Q: A phenylalanine on a loop stands out in this otherwise largely polar site. The target is a polynucleotide kinase from Methylobacteriaceae, possibly just one domain of it, and the binder is a 66-residue miniprotein.

Target sequence: MTPILFLDVDGVLNCKRTFTERGEPLWRVDADKVGLLNEVAKRTGCRVVVSSTWRKGKDRGPEGCRAILRARGVRVPFARVWRTPNSRDGIRGGEIAEWLLRHGSPSYAIVDDDSDMLPEQMPRFVKTTFEQGLTREHADRLIALLSASRSPKSQDTQGGDE

Starting binder: MRDMLRFMRDMAKNLAEKHPEFEDVYQKMRELDERARDGMTDDEEEELHRLIDELFELMRKVREQQ

Co-folded model of the target and the binder:
């Protein structure tokens, strides 16, 4: 079963420094952070599901979330159902849980700068900050989580497997 | 999102001190931050996204007029 990375954009692929330069729209992303994301996907074979507010726009076309991310260098494969649903209460963790339930509860990780996750999701959650966004340390954590979640025996040796 | 909201609110505040066009978007961001003190709902994140778009469109217009 293909592991899933639930991807936020704001505070992950961008950060405070991204927005201190004039003239760039909200969807601006940092190339170094995109490189880290691409490495996570390459090393783990994960697919991305977008959990960001970015997901609420157009599904297709050049103004759609995926097209913008692709144009900015994102090379990770998206899942077939590439975005989390909109939930009644708007809680990010609940939307992620609904996606997981509907799609066979695959192994997963979450990267997000907010802490609006369910308690059972916290061991799978890599929290970034808006100050820095995605860092090498976060990417290494994601690789470890997405690699070690494939079987119960692998989970038993998770700390040693990398 | 809350750190992003606070950063954008403060940017809008600083801009409004020099350019009154930014006052309305600053006030909307300030009010959003007050409503979202216990965390942002999905609708509040969408509102922030629209306000950031508005802020950057205003910044572009002001820059082009200089």
């Amino acid at each position: 079963m293909t592991p899933i990375l639930f991807l936020d954009v704001d505070g992950v692929l961008n950060c405070k420094r991204t927005f201190t330069e004039r003239g760039e729209p909200l969807w601006r992303v940092d190339a170094d952070k995109v490189g880290l994301l691409n490495e996570v996907a390459k090393r783990t074979g994960c697919r991305v599901v977008v959990s960001s507010t970015w997901r609420k726009g157009k599904d297709r076309g050049p103004e759609g979330c995926r097209a913008i991310l692709r144009a900015r260098g994102v090379r990770v494969p998206f899942a077939r159902v590439w975005r989390t649903p909109n939930s009644r209460d708007g809680i990010r963790g609940g939307e992620i849980a609904e996606w997981l339930l509907r799609h066979g509860s695959p192994s997963y990780a979450i990267v997000d700068d907010d802490s609006d996750m369910l308690p059972e999701q916290m061991p799978r959650f890599v929290k970034t900050t808006f100050e820095q966004g995605l860092t090498r340390e976060h990417a290494d954590r994601l690789i470890a989580l997405l690699s070690a979640s494939r079987s119960p025996k692998s989970q038993d040796t998770q700390g040693g497997d990398e | 999102m809350r750190d992003m909201l606070r950063f954008m609110r403060d940017m809008a505040k600083n801009l409004a001190e020099k350019h009154p066009e930014f006052e309305d978007v600053y006030q909307k961001m300030r009010e959003l931050d007050e409503r979202a003190r216990d965390g942002m709902t999905d609708d509040e994140e969408e509102e922030l996204h629209r306000l950031i778009d508005e802020l950057f469109e205003l910044m572009r217009k002001v820059r082009e007029q200089q």

How do they meet?

A: All structures and binding effects here are computer predictions, not laboratory measurements. That phenylalanine is the target's Phe19, and the binder's Met4, Phe7, Met8 and Phe56 gather around it. The binder's third helix also crosses a polar patch that includes the target's Thr53, Lys56, Arg92 and Asp114.

Q: The first round changes the binder's aspartate 53 to tyrosine. The aspartate sits on the third helix, with no stable target contact. What happens?

A: Predicted binding stays about the same, so the starting sequence remains the working design. The tyrosine cannot be placed reliably, which leaves its contacts unknown.

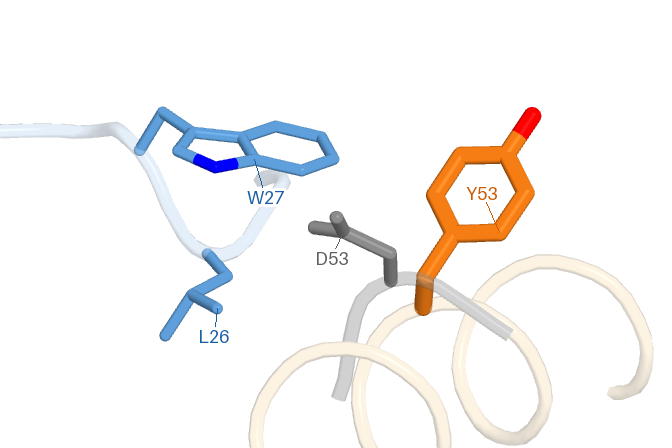
Binder aspartate 53 to tyrosine, with the old side chain in gray, the new one in orange and the target's Leu26 and Trp27 in blue. Dashes in these pictures mark polar contacts in a single prediction; the text follows the consensus of the predictions, so the two can differ.

Q: What about aspartate 24 to glycine, on the binder's second helix? This aspartate also lacks a lasting partner on the target.

A: It is computed to be neutral and is not kept. Glycine makes no steady contact either. Elsewhere, binder Asp42 settles against target Lys56 and binder Glu45 against target Thr53, without evident benefit.

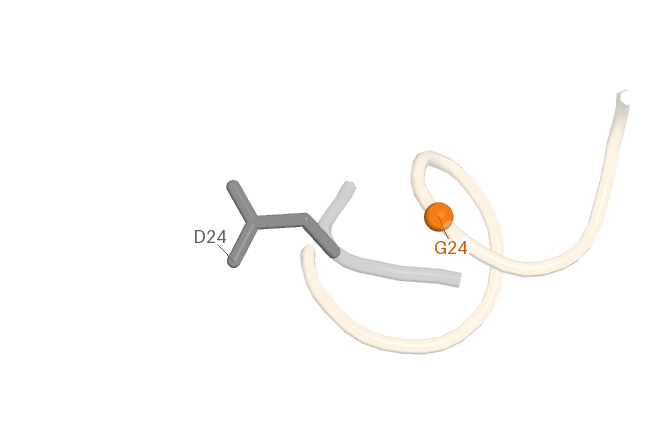
Binder aspartate 24 to glycine, with no target residue near enough to draw.

Q: On the binder's first helix, Met4 rests against the target's Asp10, Phe19 and Phe130. How does methionine 4 to arginine fare?

A: It is predicted to impair binding, so methionine stays. The arginine's position is uncertain, but a charged group plausibly suits the space beside those aromatic rings less well than a flexible, nonpolar one.

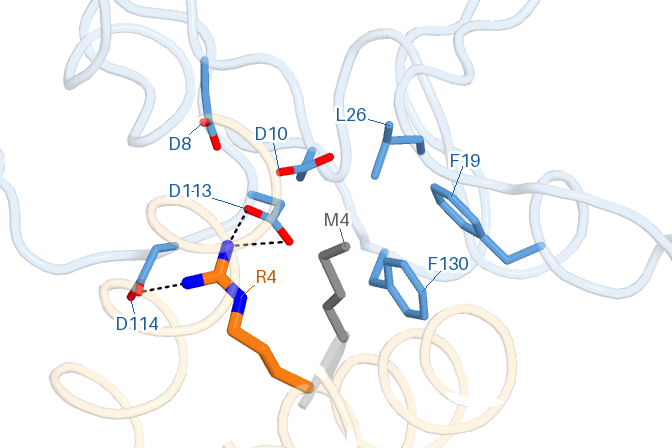
Binder methionine 4 to arginine, among target residues including Asp10, Phe19 and Phe130.

Q: And arginine 2 to glutamate, on the same helix, where the arginine has no persistent target contact?

A: Affinity is expected to hold level, and the mutation is set aside. Glutamate finds no partner either, which may be why reversing the charge matters little.

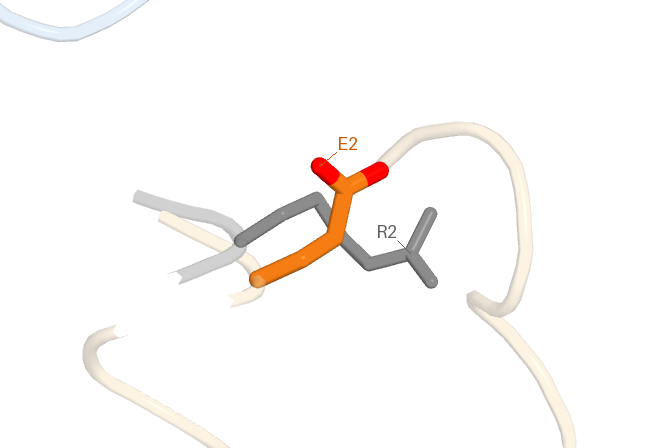
Binder arginine 2 to glutamate, with no target residue in drawing range.

Q: The binder's Glu45, on the third helix, hydrogen-bonds to target Thr53 and forms a salt bridge with target Arg92, but lies near the negative target Asp114. What does glutamate 45 to lysine do?

A: It is expected to enhance affinity and enters the working design. Lys45 bridges to the target's Asp114, giving up the old bonds and sitting near the positive Arg92. Either charge meets both attraction and repulsion here, and pairing with the aspartate appears to be the better trade.

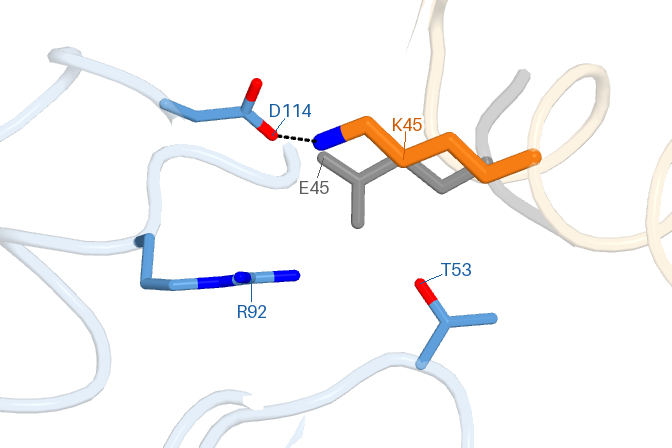
Binder glutamate 45 to lysine, with the target's Thr53, Arg92 and Asp114.

Q: Its binder neighbor Glu46 lies against target Lys56 and pairs with its charge. What comes of glutamate 46 to glutamine?

A: Little change in binding is predicted, so glutamate remains. Glutamine still touches the lysine without the salt bridge, suggesting that this charge pair contributes little.

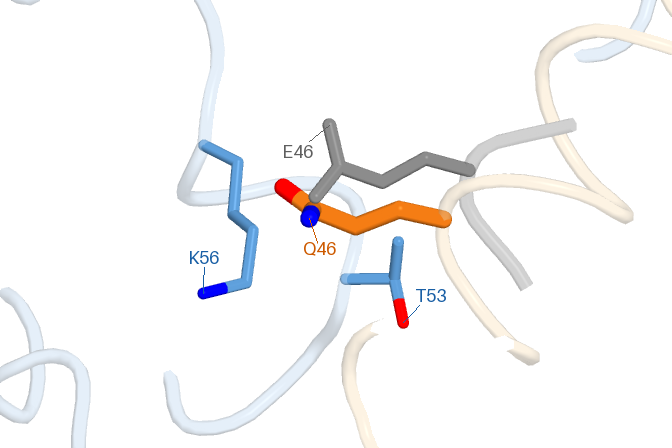
Binder glutamate 46 to glutamine, beside the target's Thr53 and Lys56.

Q: The binder's Lys45 now pairs with target Asp114, close to target Arg92. What about lysine 45 to methionine?

A: That is computed to be unfavorable, and lysine is retained. No dependable placement emerges for methionine. It has a similar length but no charge, so losing the salt bridge is a likely cause.

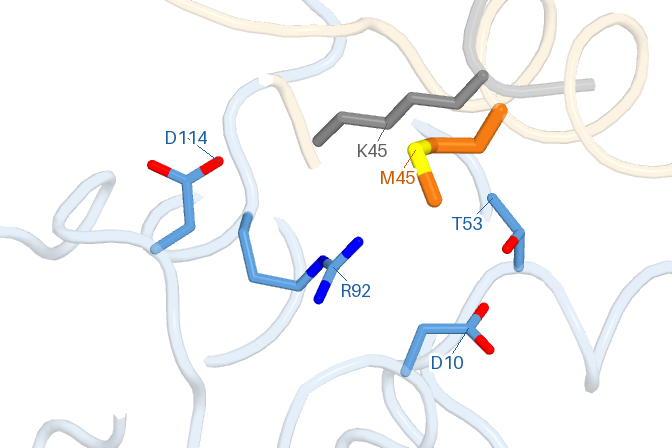
Binder lysine 45 to methionine, with the target's Asp10, Thr53, Arg92 and Asp114.

Q: Asp42, on the binder's third helix, forms a salt bridge with target Lys56 near the like-charged target Glu95. How does aspartate 42 to glutamate compare?

A: Computed binding is much the same, and aspartate stays. Glutamate keeps both charge relationships and also touches the target's Gly90, so the extra length seems tolerable in this arrangement.

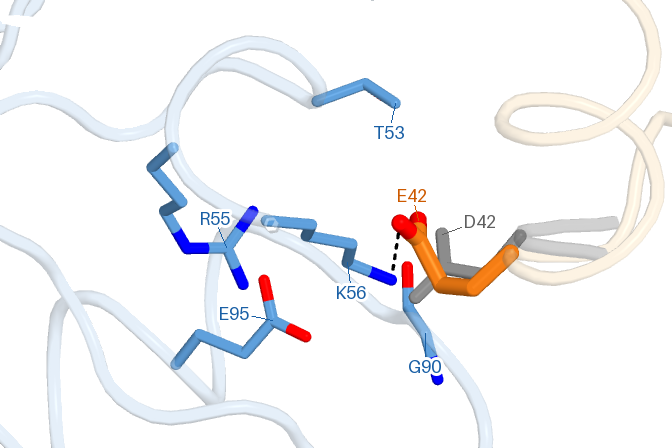
Binder aspartate 42 to glutamate, with target residues including Lys56, Gly90 and Glu95.

Q: Farther along that helix, Phe56 currently leans on the target's Glu24, Pro25 and Leu26. What follows from phenylalanine 56 to tyrosine?

A: The mutation is predicted to improve binding and is carried forward. Tyr56 lies against the target's Phe19 and hydrogen-bonds to the backbone of its Thr20. The added hydroxyl probably anchors the ring to this loop while preserving aromatic packing.

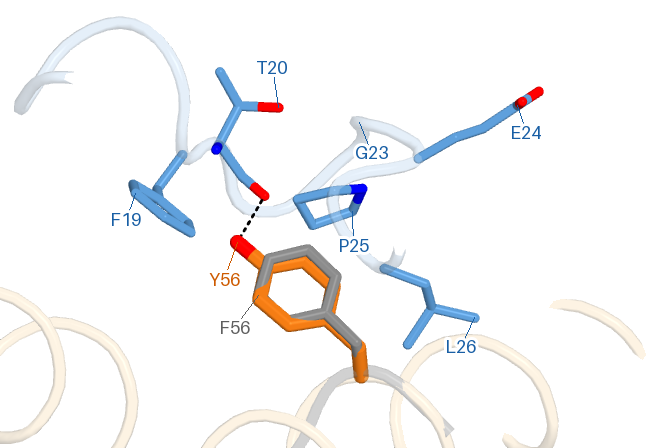
Binder phenylalanine 56 to tyrosine, with target residues including Phe19, Thr20, Glu24, Pro25 and Leu26.

Q: In this working design, binder Glu46 simply rests on target Lys56. What about glutamate 46 to leucine?

A: It is expected to leave affinity about where it is and is not adopted in this round. Leucine touches the target's Thr53 as well as Lys56, with no clear predicted gain.

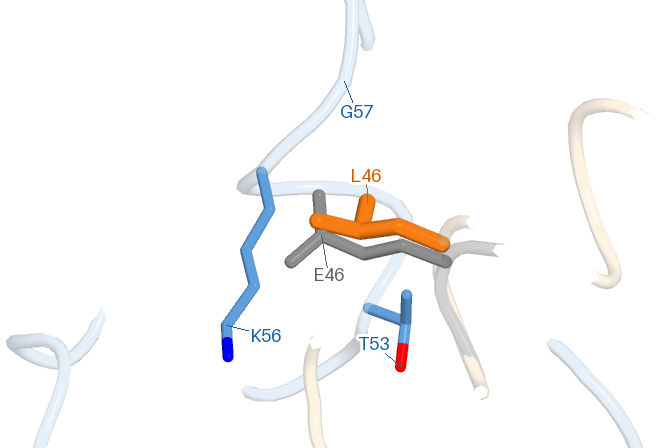
Binder glutamate 46 to leucine, near the target's Thr53, Lys56 and Gly57.

Q: Binder Lys45 touches target Thr53 and bridges to target Asp114, still near target Arg92. How does lysine 45 to arginine do?

A: The swap is computed to be neutral, so lysine stays. Arginine bridges to the target's Asp116 instead and hydrogen-bonds to its Gly90 backbone, with Arg92 still close. One acidic partner apparently substitutes for another.

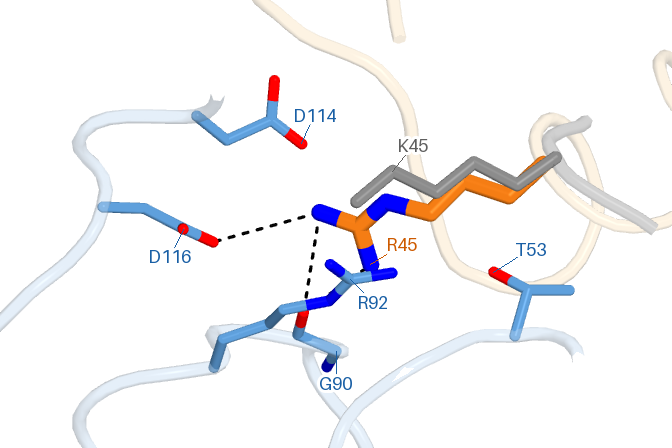
Binder lysine 45 to arginine, with the target's Thr53, Gly90, Arg92, Asp114 and Asp116.

Q: Gly39, in the loop before the binder's third helix, has no regular contact with the target. What does glycine 39 to proline bring?

A: It is computed to be favorable and joins the working design. Pro39 nestles against the target's Asp114 and Asp116. Elsewhere, binder Met1 gains a backbone hydrogen bond to target Asp113, binder Arg37 bonds to the backbone of target Asp89, and binder Asp42 bridges to target Arg55. Proline restricts backbone motion, so it may hold this region in a shape that fits.

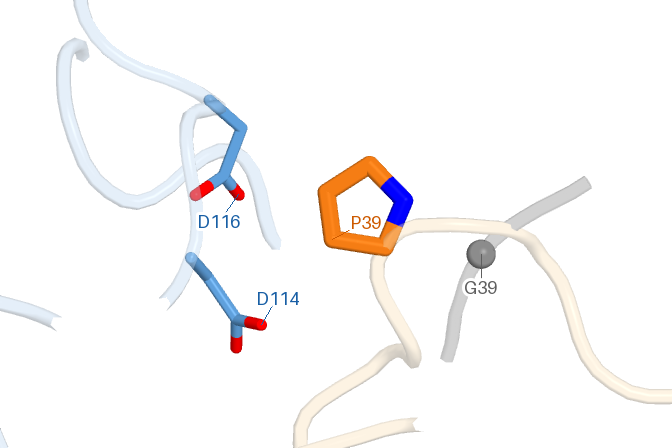
Binder glycine 39 to proline, with the old binder overlaid on the new pose beside the target's Asp114 and Asp116.

Q: Binder Asp42 now hydrogen-bonds to the target's Thr53 and bridges to its Arg55, Lys56 and Arg92, with Glu95 nearby. What about aspartate 42 to glutamine?

A: This is expected to reduce affinity and is dropped. Glutamine hydrogen-bonds to the target's Thr53 and Glu95 but cannot form salt bridges. Attraction to the basic cluster probably outweighs repulsion from the glutamate.

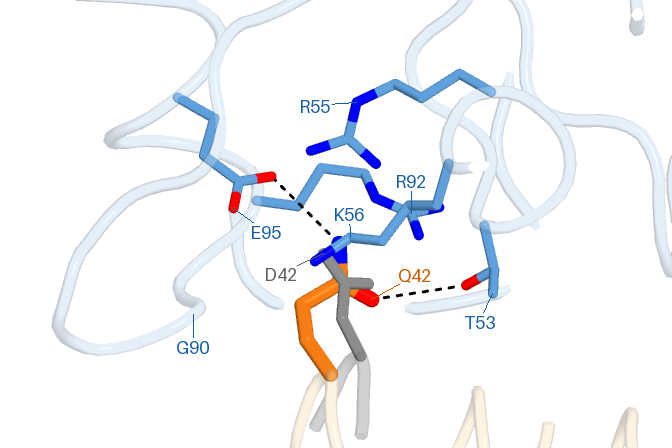
Binder aspartate 42 to glutamine, with target residues including Thr53, Arg55, Lys56, Arg92 and Glu95.

Q: The next round combines methionine 1 to glycine with glutamate 46 to leucine. At the binder's tip, Met1 touches target Asp10 and makes backbone hydrogen bonds to target Asp113 and Asp114. Binder Glu46 lies against target Lys56 in a salt bridge. What is the result?

A: Together they are predicted to improve binding, and both are kept. Gly1 only grazes the target's Asp114, while Leu46 rests on its Thr53 and Lys56. Leucine alone is neutral in an earlier working design, but neither mutation is isolated in this one, so neither can take the credit. The contacts offer no clear explanation.

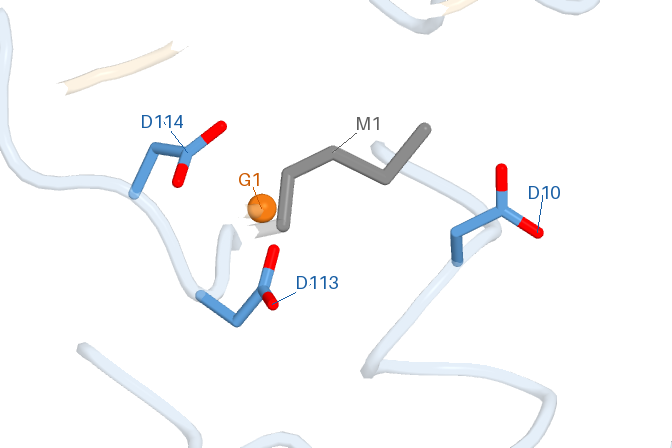
Binder methionine 1 to glycine, with the target's Asp10, Asp113 and Asp114.

Q: Met8, on the binder's first helix, touches target Phe19. How does methionine 8 to tyrosine turn out?

A: It is expected to reduce affinity sharply, so methionine remains. Tyrosine still meets Phe19, but binder Met11 loses contact with target Thr20. The bulky, rigid ring may disturb how the helix sits against the loop.

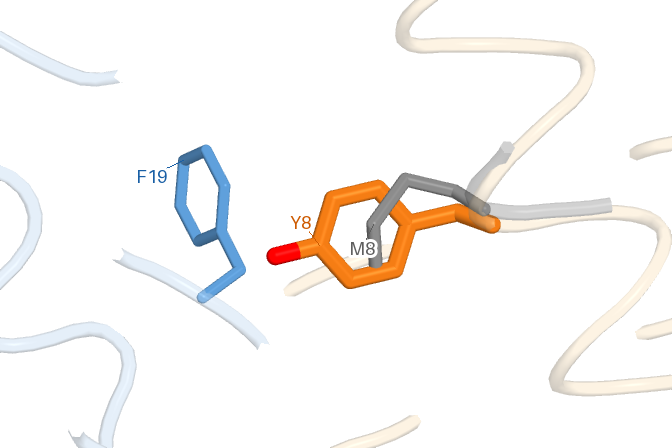
Binder methionine 8 to tyrosine, beside the target's Phe19.

Q: What about aspartate 42 to glutamate in the present binder, where the aspartate engages the target's Thr53, Arg55, Lys56 and Arg92?

A: This time it is computed to be strongly unfavorable and is rejected. Glutamate holds on to Lys56 alone, and binder Arg37 loses its hydrogen bonds to the backbone of target Asp89 and Gly90. Extra length seems acceptable in the earlier, sparser arrangement, whereas this fuller network probably needs the shorter side chain.

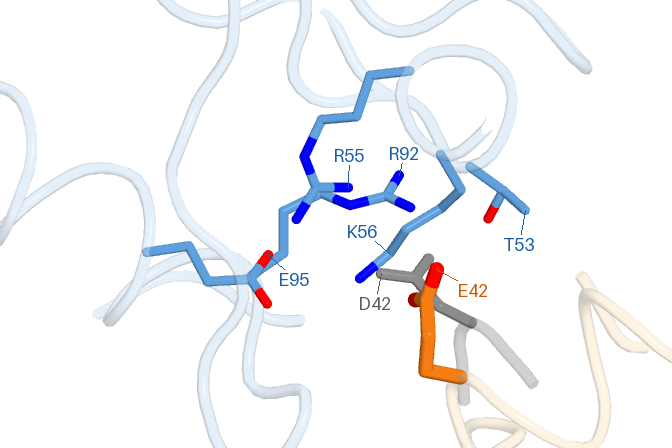
Binder aspartate 42 to glutamate, with the target's Thr53, Arg55, Lys56, Arg92 and Glu95.

Q: And lysine 45 to arginine in this binder? The lysine still touches target Thr53 and pairs with target Asp114, near target Arg92.

A: Here it is predicted to impair binding, so lysine is kept. Arginine has the same partners, and the contacts do not explain the difference.

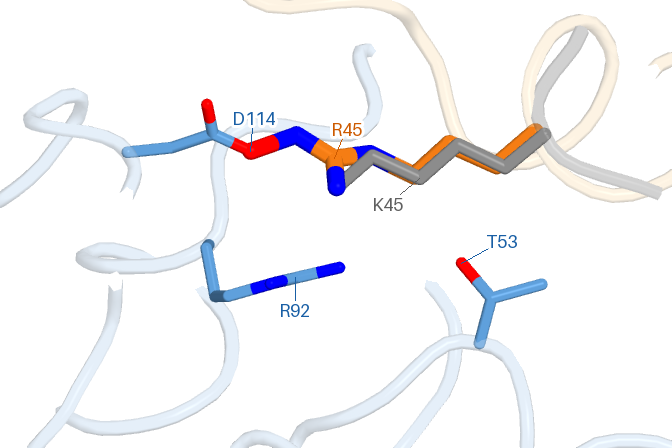
Binder lysine 45 to arginine, beside the target's Thr53, Arg92 and Asp114.

Q: Which design comes out best overall?

A: The working design that carries methionine 1 to glycine, glycine 39 to proline, glutamate 45 to lysine, glutamate 46 to leucine and phenylalanine 56 to tyrosine. It is predicted to bind far better than the start, and its interface is modelled with confidence.

Final binder: GRDMLRFMRDMAKNLAEKHPEFEDVYQKMRELDERARDPMTDDEKLELHRLIDELYELMRKVREQQ

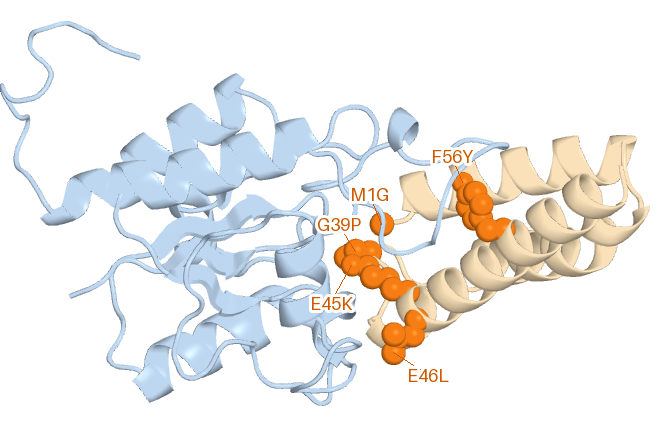
The whole final complex, with the target in pale blue, the binder in pale orange and side chains that differ from the start as orange spheres.

Q: So what does this target want from a binder?

A: The predictions favor nonpolar side chains around the target's Phe19 and Phe130, supplied by the binder's Met4, Phe7 and Met8. At binder position 56 they favor tyrosine, which both meets Phe19 and bonds to the neighboring target backbone.

In the polar patch, they favor a short acid at binder position 42, facing the target's Arg55, Lys56 and Arg92, and lysine at binder position 45, facing target Asp114. In the binder's loop, Pro39 fits against target Asp114 and Asp116, while Arg37 reaches the target backbone. Binder position 46 tolerates several side chains, and the predicted gain with leucine appears only alongside Gly1.

They argue against arginine at binder position 4, tyrosine at 8 and methionine at 45. Once the polar network is in place, they also disfavor glutamine or glutamate at 42 and arginine at 45. A conservative mutation that looks harmless in one design can carry a predicted cost after its surroundings change.